Client: My target is uroporphyrinogen-III synthase from Pseudomonadota. The site mixes arginines and hydroxyl groups with exposed nonpolar side chains. How can an 83-residue minibinder satisfy both kinds of chemistry?

Target: MKPGRVIVTRPARDATRWVLSLTQRGLPAEALPLIRIEALPVSSALQQTWRDIASFAALMFVSGNAAEAFFASNEASAHTGQAQTAIDFIANEGPRCMAPGPGTVAALRAAGIPDSRIDSPALDAGQFDSEALWSVVAGRPWQGRRVLIVRGQGAGAEMAGASNGRDWLARQLSAAGALPEFIAVYQRSAPLFTSQQRKTMAEAAVDGSVWLFSSSEAVGHLPAGDWSRARAVATHPRIAEAVRAAGWGVVAESRPALDDIVASIESM

Starting binder: MARFRDFEDAEELIEFFEETGIGFDELIEVLREYRRQLRREGDEEGERDLFYELAPFLGIDSDDEEDSRDDNAEFIELWRELA

Modelled complex:
């Protein structure tokens, strides 16, 4: 049986490094995202947030998707040509923007926010996470200051009540006396597959391709079908359990590192 | 051999390598050569620009920090290798 492709199920933007790295290792790879990122409609609450933007000491963006969706909603809300005025305000004298991840900083820069107005871990810090960001901002006078937490409302996150590092940061702000407020600007949802993607999916279920799963949410978006001849590598025991429960024929567990994933694929 | 200046920006370069499947090692060498050039010129702003141009494609942008921690660590290590 000749080997098929490696199917990377992460969102397309996130999948690029994996596809390149796997291809370099001689494992043809293709992205087939099982999670779609979609901006939420601009609510009256979000419109009011833009009107009250000056009242916040800081805007904390949990992800690049959050930053992108938030600033896009400004354009939709400012039909009178005032969108650039709001950007100029934030860029010069308004709330500071906080970003724990490098992709989030990139999104803020693309929105026109200068580096001098962005709080983030240092370029050479070695860690980009909520703890590193907190070390940059913890010493500020937070007591009584409003902080807007801009986040997603993905299919699993709000319902699960799951805690993550961004929730940890909100708790640190609260403990320091800040008044965090939350606004959801995008959601994670099941993909709308193209005809070509459905064809790829059908072929990859039976042609010896290995599906790489790094999220239980992605597994939950698989369409109904006969997966009994499909092969997968999962990067966590809980993910592997979900894939097996979906009826997959071969499921291997691997650490998330490239070398370990390649070894798992080659041993199948 | 492709060079960084053959492309409009890092996005175009990365898309080229993804579409052609030429190889990650060659992409790394192109990026290393460009970063080395920026450092020789003392272009610190250019280095920051490159870092954040690469981040959306070679880093991770997840709401769940646990999901992104390993990918961010790998991106940071990749960046160090471009030095």
């Amino acid at each position: 049986m000749k080997p098929g492709r490696v199917i990377v199920t992460r969102p397309a933007r996130d999948a690029t490094r994996w596809v390149l790295s796997l291809t370099q290792r001689g494992l043809p790879a293709e992205a087939l995202p099982l999670i779609r990122i979609e901006a939420l409609p601009v609510s009256s609450a979000l419109q009011q947030t833009w009107r009250d933007i000056a009242s916040f000491a800081a805007l904390m963006f949990v992800s690049g998707n959050a930053a992108e969706a938030f600033f896009a909603s400004n354009e939709a809300s400012a039909h009178t040509g005032q969108a650039q005025t709001a950007i100029d305000f934030i860029a010069n004298e308004g709330p500071r923007c906080m970003a724990p991840g490098p992709g989030t900083v990139a999104a803020l820069r693309a929105a026109g926010i200068p580096d001098s107005r962005i709080d983030s871990p240092a370029l050479d810090a070695g860690q980009f996470d909520s703890e590193a960001l907190w070390s940059v901002v913890a010493g500020r006078p937070w007591q009584g200051r409003r902080v807007l937490i801009v986040r997603g409302q993905g299919a699993g996150a709000e319902m699960a009540g799951a805690s993550n590092g961004r929730d940890w940061l909100a708790r640190q702000l609260s403990a320091a006396g800040a008044l965090p407020e939350f606004i959801a600007v995008y959601q994670r949802s099941a993909p709308l597959f193209t005809s070509q993607q459905r064809k790829t999916m059908a072929e990859a279920a039976v042609d010896g391709s290995v599906w790489l799963f790094s999220s239980s949410e992605a597994v939950g978006h698989l369409p109904a079908g006969d997966w009994s001849r499909a092969r997968a590598v999962a990067t966590h025991p809980r993910i592997a359990e979900a894939v097996r429960a979906a009826g997959w024929g071969v499921v291997a567990e691997s650490r998330p590192a490239l070398d370990d994933i390649v070894a798992s694929i080659e041993s199948m | 051999m492709a060079r960084f200046r053959d492309f409009e920006d890092a996005e175009e370069l990365i898309e080229f390598f993804e579409e052609t499947g030429i190889g990650f090692d060659e992409l790394i060498e192109v990026l290393r050569e460009y970063r080395r050039q920026l450092r020789r010129e003392g272009d610190e702003e250019g280095e920051r620009d490159l870092f954040y141009e690469l981040a959306p494609f070679l880093g991770i942008d997840s709401d769940d920090e646990e999901d992104s921690r390993d990918d961010n660590a790998e991106f940071i290590e990749l960046w160090r290798e471009l030095a």

Consultant: At the outset, the binder's third helix lies against the nonpolar residues, while an acidic loop and the fourth helix meet the polar ones. All structures and outcomes here are computed predictions, judged at the interface, and none is measured.

Client: Each round mutates the best design so far. Binder Pro56 rests on target Ala106, and Glu74 pairs with target Arg17. Do Pro56Arg and Glu74Gln reduce affinity?

Consultant: No, predicted affinity rises, and both carry forward. The binder shifts: Arg56 keeps Ala106 and forms a salt bridge with target Glu68, despite nearby target Arg13, while Gln74 hydrogen-bonds to Arg17. The new bridge may help, but neither mutation appears alone.

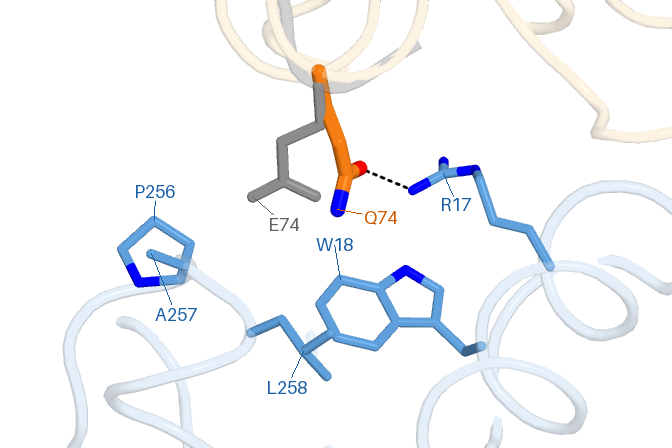
Glu74Gln near target Arg17 and Pro256, with the old side chain gray, the new orange and target residues blue. In every panel, a dashed line is a polar contact in that particular model; the text counts only contacts that most of the models share.

Client: Binder Arg48 touches target Asp115 and Leu123; Glu65 now pairs with target Arg188. Does Arg48Lys with Glu65Leu at least match the best design so far?

Consultant: No, the prediction falls far short. Lys48 keeps only Asp115, Leu65 just grazes target Arg166, and the binder moves. Leucine may suit this polar neighborhood poorly.

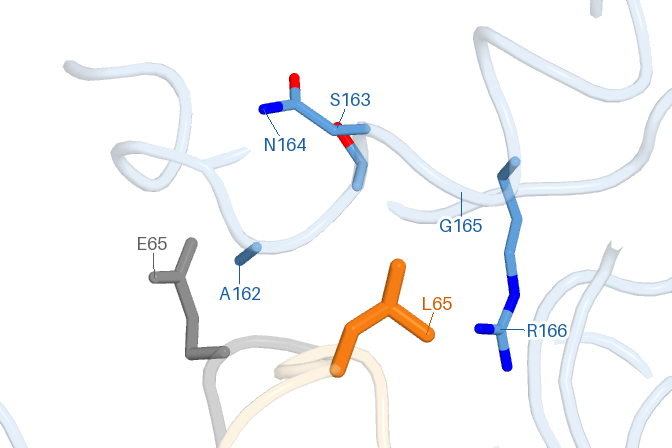
Glu65Leu near target Asn164 and Arg166, with the old binder overlaid on the new pose.

Client: Binder Ile60 lies against target Arg17 and Pro102. Is Ile60Thr with Glu65Arg, replacing that Arg188 partner, tighter or looser?

Consultant: Neither; predicted affinity is similar, so both are dropped. Thr60 makes little contact. Arg65 bridges to target Glu158 and Glu217, perhaps offsetting repulsion from Arg188.

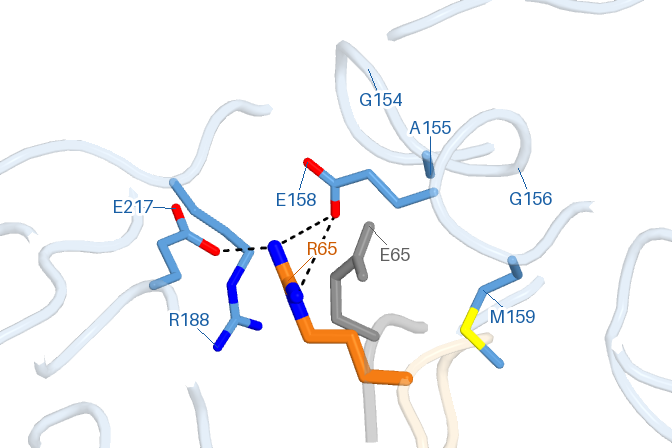
Glu65Arg among target Glu158, Arg188 and Glu217.

Client: Binder Asn72 hydrogen-bonds to target Phe128's backbone, and Glu65 still pairs with Arg188. Do Glu65Gly and Asn72Val leave binding better or worse?

Consultant: Better, as modelled, and both carry forward. Gly65 has no lasting contact, Val72 sits on target Pro102, and binder Asp67 gains contacts with target Arg10 and Ser214. Nonpolar packing or a more flexible loop could be responsible.

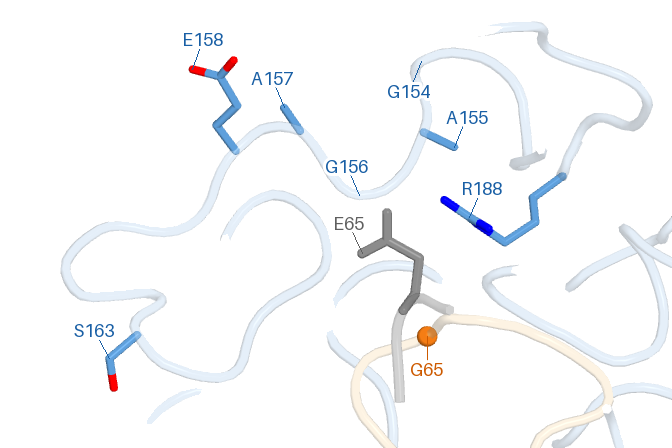
Glu65Gly near target Glu158 and Arg188.

Client: Binder Glu66 engages target Ser215, Ser216 and Arg238; Ile76 rests on target Phe128. How does Glu66Gln with Ile76Arg rank?

Consultant: Below the best design so far in the predictions. Gln66 holds no partner, and Arg76 hydrogen-bonds to the backbone of target Leu123 and Ala125. Those bonds probably cannot replace the lost charge pairing and nonpolar contact.

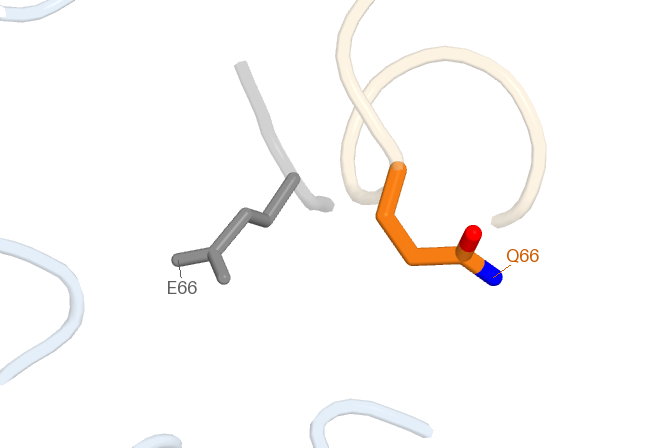
Glu66Gln, with the old binder overlaid on the new pose and no target residue close enough to draw.

Client: Binder Phe51 covers target Pro102, Leu123 and Phe128; Tyr52 covers target Pro102, Val105, Ala106, Arg109 and Leu123. Do Phe51Tyr and Tyr52Trp reduce affinity?

Consultant: Yes, predicted affinity drops sharply. Tyr51 loses Phe128, which Trp52 adds to that position's existing contacts. The contacts hardly explain so large a loss; the extra hydroxyl or bulk may fit badly.

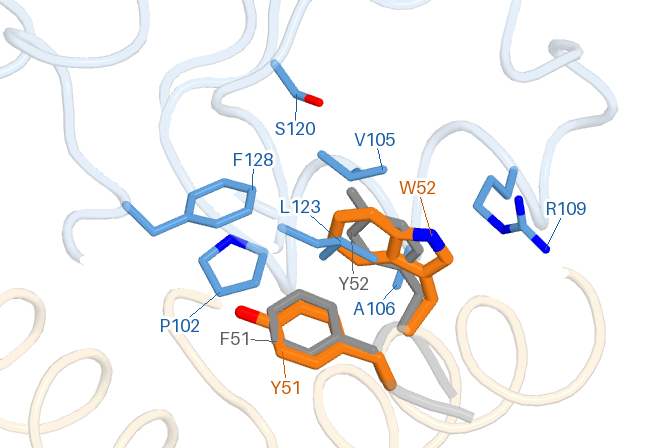
Phe51Tyr and Tyr52Trp against target Pro102, Leu123 and Phe128.

Client: Binder Arg48 now touches only target Leu123, and Asp70 touches target Pro256. Does Arg48Lys with Asp70Glu meet the standard of the best design so far?

Consultant: Yes, it roughly matches it in the model, without replacing it. Lys48 pairs with target Asp115, and Glu70 touches target Ala257. Lysine seems tolerable, which casts suspicion on Leu65 for the earlier loss, though the surrounding design differs.

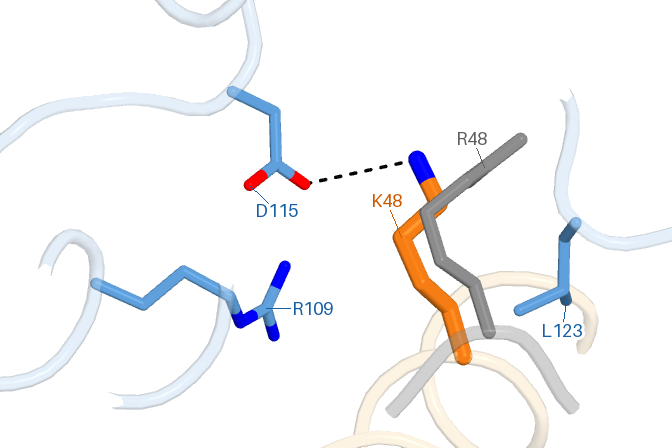
Arg48Lys near target Arg109, Asp115 and Leu123.

Client: Binder Phe17 touches target Leu20, and Ala55 touches target Pro102. Is Phe17Met with Ala55Tyr tighter or looser?

Consultant: Much looser, by prediction. Met17 loses contact, Tyr55 extends to target Gly103, and the binder shifts, parting its Phe51 from target Phe128. A ring may be too large where alanine sat.

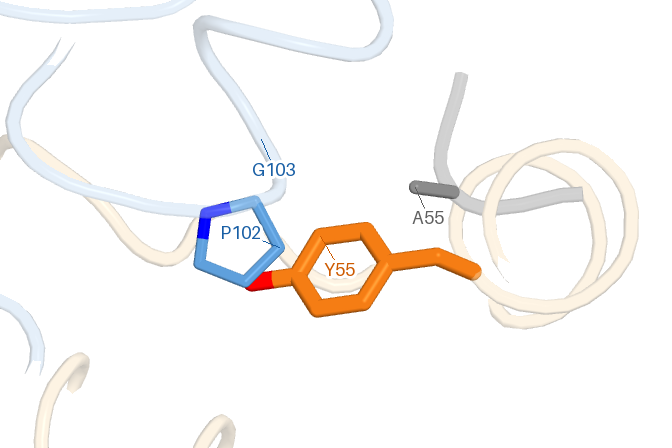
Ala55Tyr beside target Pro102 and Gly103.

Client: Binder Asp64 touches target Val62, and Asp71 pairs with target Arg10 and Arg17. Is binding better or worse with Asp64Ser and Asp71Thr?

Consultant: Worse, as computed. Ser64 hydrogen-bonds to target Arg166 and Thr71 to Arg17, while binder Asp67 loses contacts. Neutral hydroxyls are probably poor substitutes for a carboxylate serving two arginines.

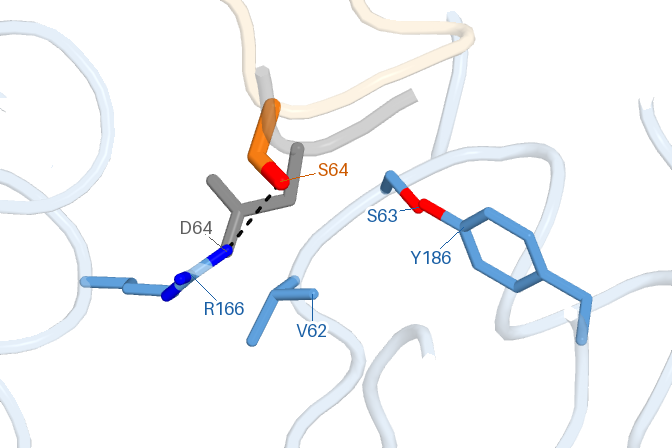
Asp64Ser near target Val62 and Arg166.

Client: Binder Tyr52 and Ala55 share target Pro102, with Tyr52 reaching across to Leu123. Where does Tyr52Phe with Ala55Phe rank?

Consultant: Far below the best design so far in predicted binding. Phe52 loses Leu123, Phe55 adds target Gly103, and the binder again moves, separating its Phe51 from target Phe128. The repeat suggests crowding at 55, though tyrosine's hydroxyl may also matter.

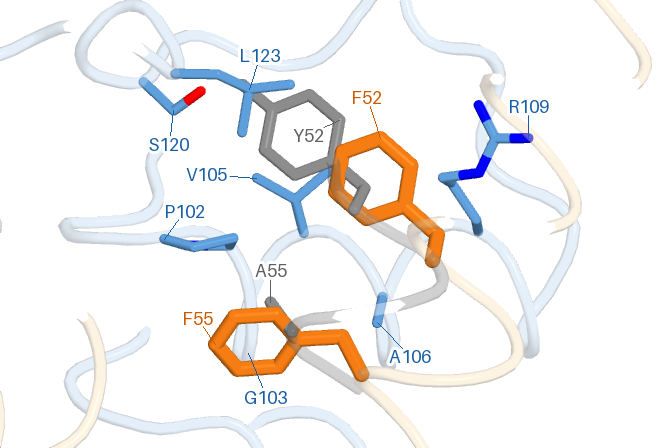
Tyr52Phe and Ala55Phe near target Pro102, Gly103 and Leu123.

Client: Binder Ala55 sits on target Pro102, and Ile60 now only brushes that area. Do Ala55Thr and Ile60Thr reduce affinity?

Consultant: Yes, predicted affinity falls. Thr55 touches Pro102 and target Gly103, which Thr60 merely skims. Since Thr60 appeared earlier without a net loss, even a small branched residue may crowd 55.

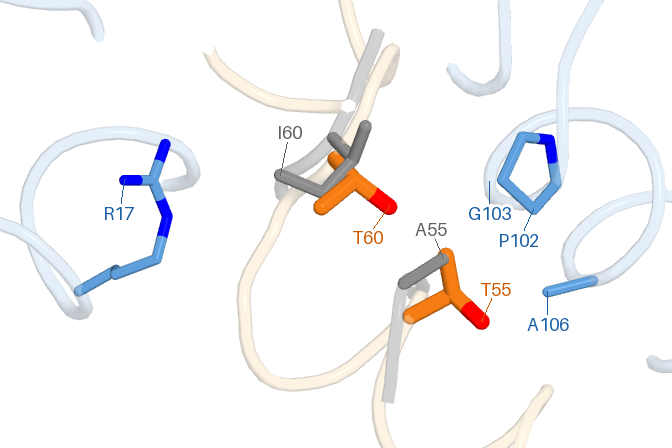
Ala55Thr and Ile60Thr near target Pro102 and Gly103.

Client: Binder Asp63 engages target Tyr186 and Arg188; Val72 rests on target Pro102. Is Asp63His with Val72Ile at least as good as the best design so far?

Consultant: Yes, it is predicted to be about equal, but is not kept. His63 touches target Pro11 and Ile37 and hydrogen-bonds to target Asp14; Ile72 adds target Phe128. These gains may balance the lost salt bridge.

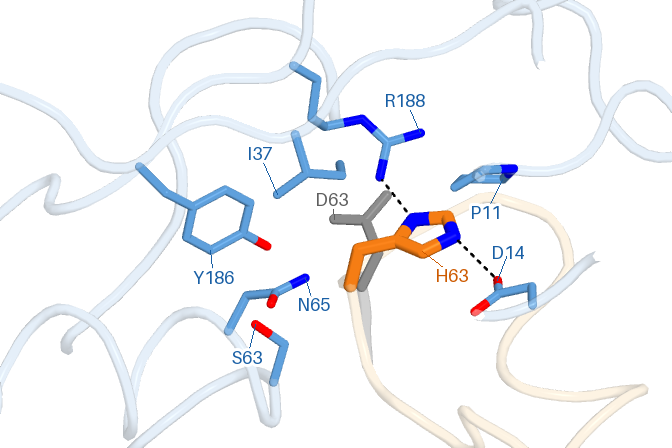
Asp63His among target Pro11, Asp14, Ile37 and Arg188.

Client: Binder Arg48 touches target Leu123, and Asp63 retains Tyr186 and Arg188 as partners. Is Arg48Tyr with Asp63Ile tighter or looser?

Consultant: Far looser in the model. Tyr48 keeps Leu123, while Ile63 turns to target Val62 and Pro100, and binder Asp61's contacts rearrange. Unlike histidine, isoleucine offers no side-chain hydrogen bond, a plausible cost, though Tyr48 may contribute.

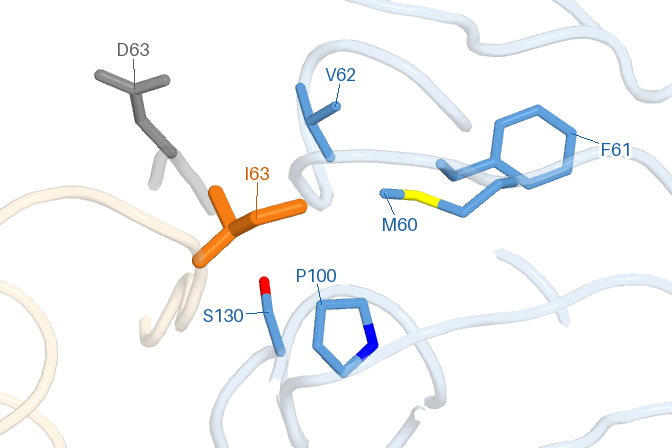
Asp63Ile near target Val62 and Pro100, with the old binder overlaid on the new pose.

Client: Binder Glu66 holds target Ser215, Ser216 and Arg238; Asp67 holds target Arg10 and Ser214. Tell me whether the variant with Glu66Asp and Asp67Phe binds better or worse than the best design so far.

Consultant: Worse, according to the prediction. Asp66 finds no stable partner, and Phe67 simply leans on Arg10. With glutamine also losing contact, position 66 seems to need both charge and reach.

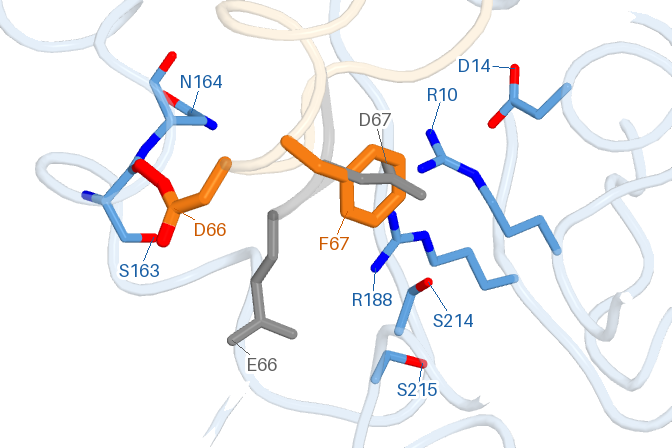
Glu66Asp and Asp67Phe near target Arg10, Ser214 and Ser215.

Client: Binder Phe51 spans target Pro102, Leu123 and Phe128; Arg56 meets target Glu68 and Ala106. How does Phe51Leu with Arg56Gly rank?

Consultant: Below the best design so far, as modelled. Leu51 retains only Leu123, and Gly56 has no salt bridge and little contact. Either loss could matter, and glycine may also loosen the helix.

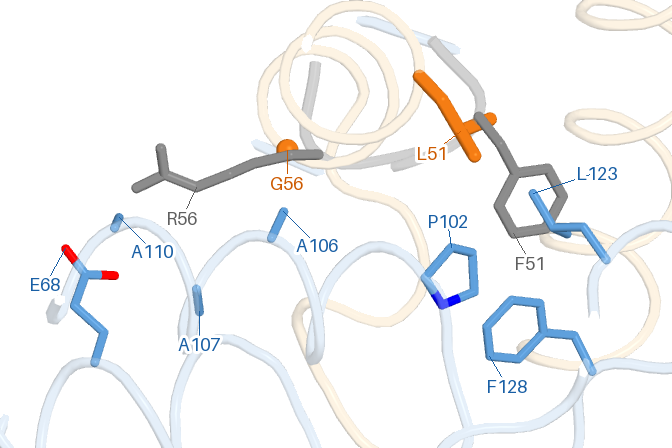
Phe51Leu and Arg56Gly near target Glu68, Ala106, Leu123 and Phe128.

Client: Binder Phe24 lies on target Ser21 and Gln24, and Asp67 bonds to target Arg10 and Ser214. Do Phe24Thr and Asp67His reduce affinity?

Consultant: Yes, computed affinity declines. Thr24 touches target Leu20 instead, His67 only brushes its neighbors, and binder Phe51 and Phe75 lose nonpolar contacts. As with Phe67, losing the charge beside Arg10 probably hurts.

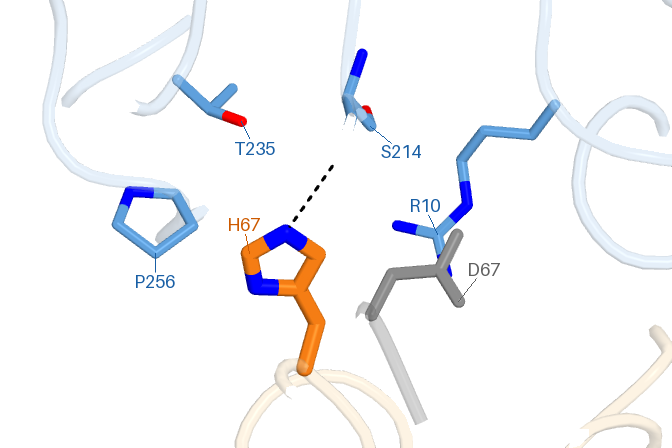
Asp67His near target Arg10 and Ser214.

Client: Which design comes out best overall?

Consultant: The one from round four, carrying Pro56Arg, Glu65Gly, Asn72Val and Glu74Gln. It is predicted to bind far better than the start, with a confidently modelled interface.

Final binder: MARFRDFEDAEELIEFFEETGIGFDELIEVLREYRRQLRREGDEEGERDLFYELARFLGIDSDDGEDSRDDVAQFIELWRELA

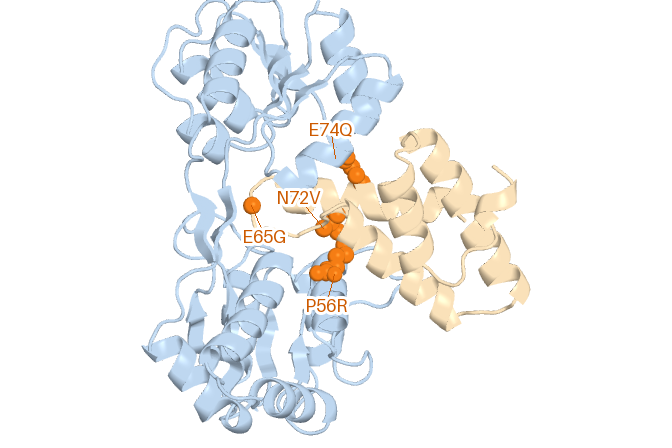
The final complex, with the target pale blue, the binder pale orange and side chains that differ from the start as orange spheres.

Client: So what does this target want?

Consultant: Mutations came in pairs, so individual roles are inferences. The predictions favor close nonpolar packing around target Pro102, Leu123 and Phe128: binder Phe51 and Tyr52, a small Ala55, and valine or isoleucine at 72, supported by Phe75 and Ile76.

They also favor well-placed charges: binder Glu66 for target Arg238 and the adjacent serines, Asp67 for target Arg10, Asp71 for target Arg10 and Arg17, and Arg56 for target Glu68. Binder position 63 appears to want a hydrogen-bonding side chain, 48 tolerates arginine or lysine, and 65 can do without any contact.

The predictions argue against enlarging 55, altering the aromatic pair at 51 and 52, shortening or neutralizing Glu66, removing the charge at 67 or 71, and placing bulky nonpolar residues at 63 or 65.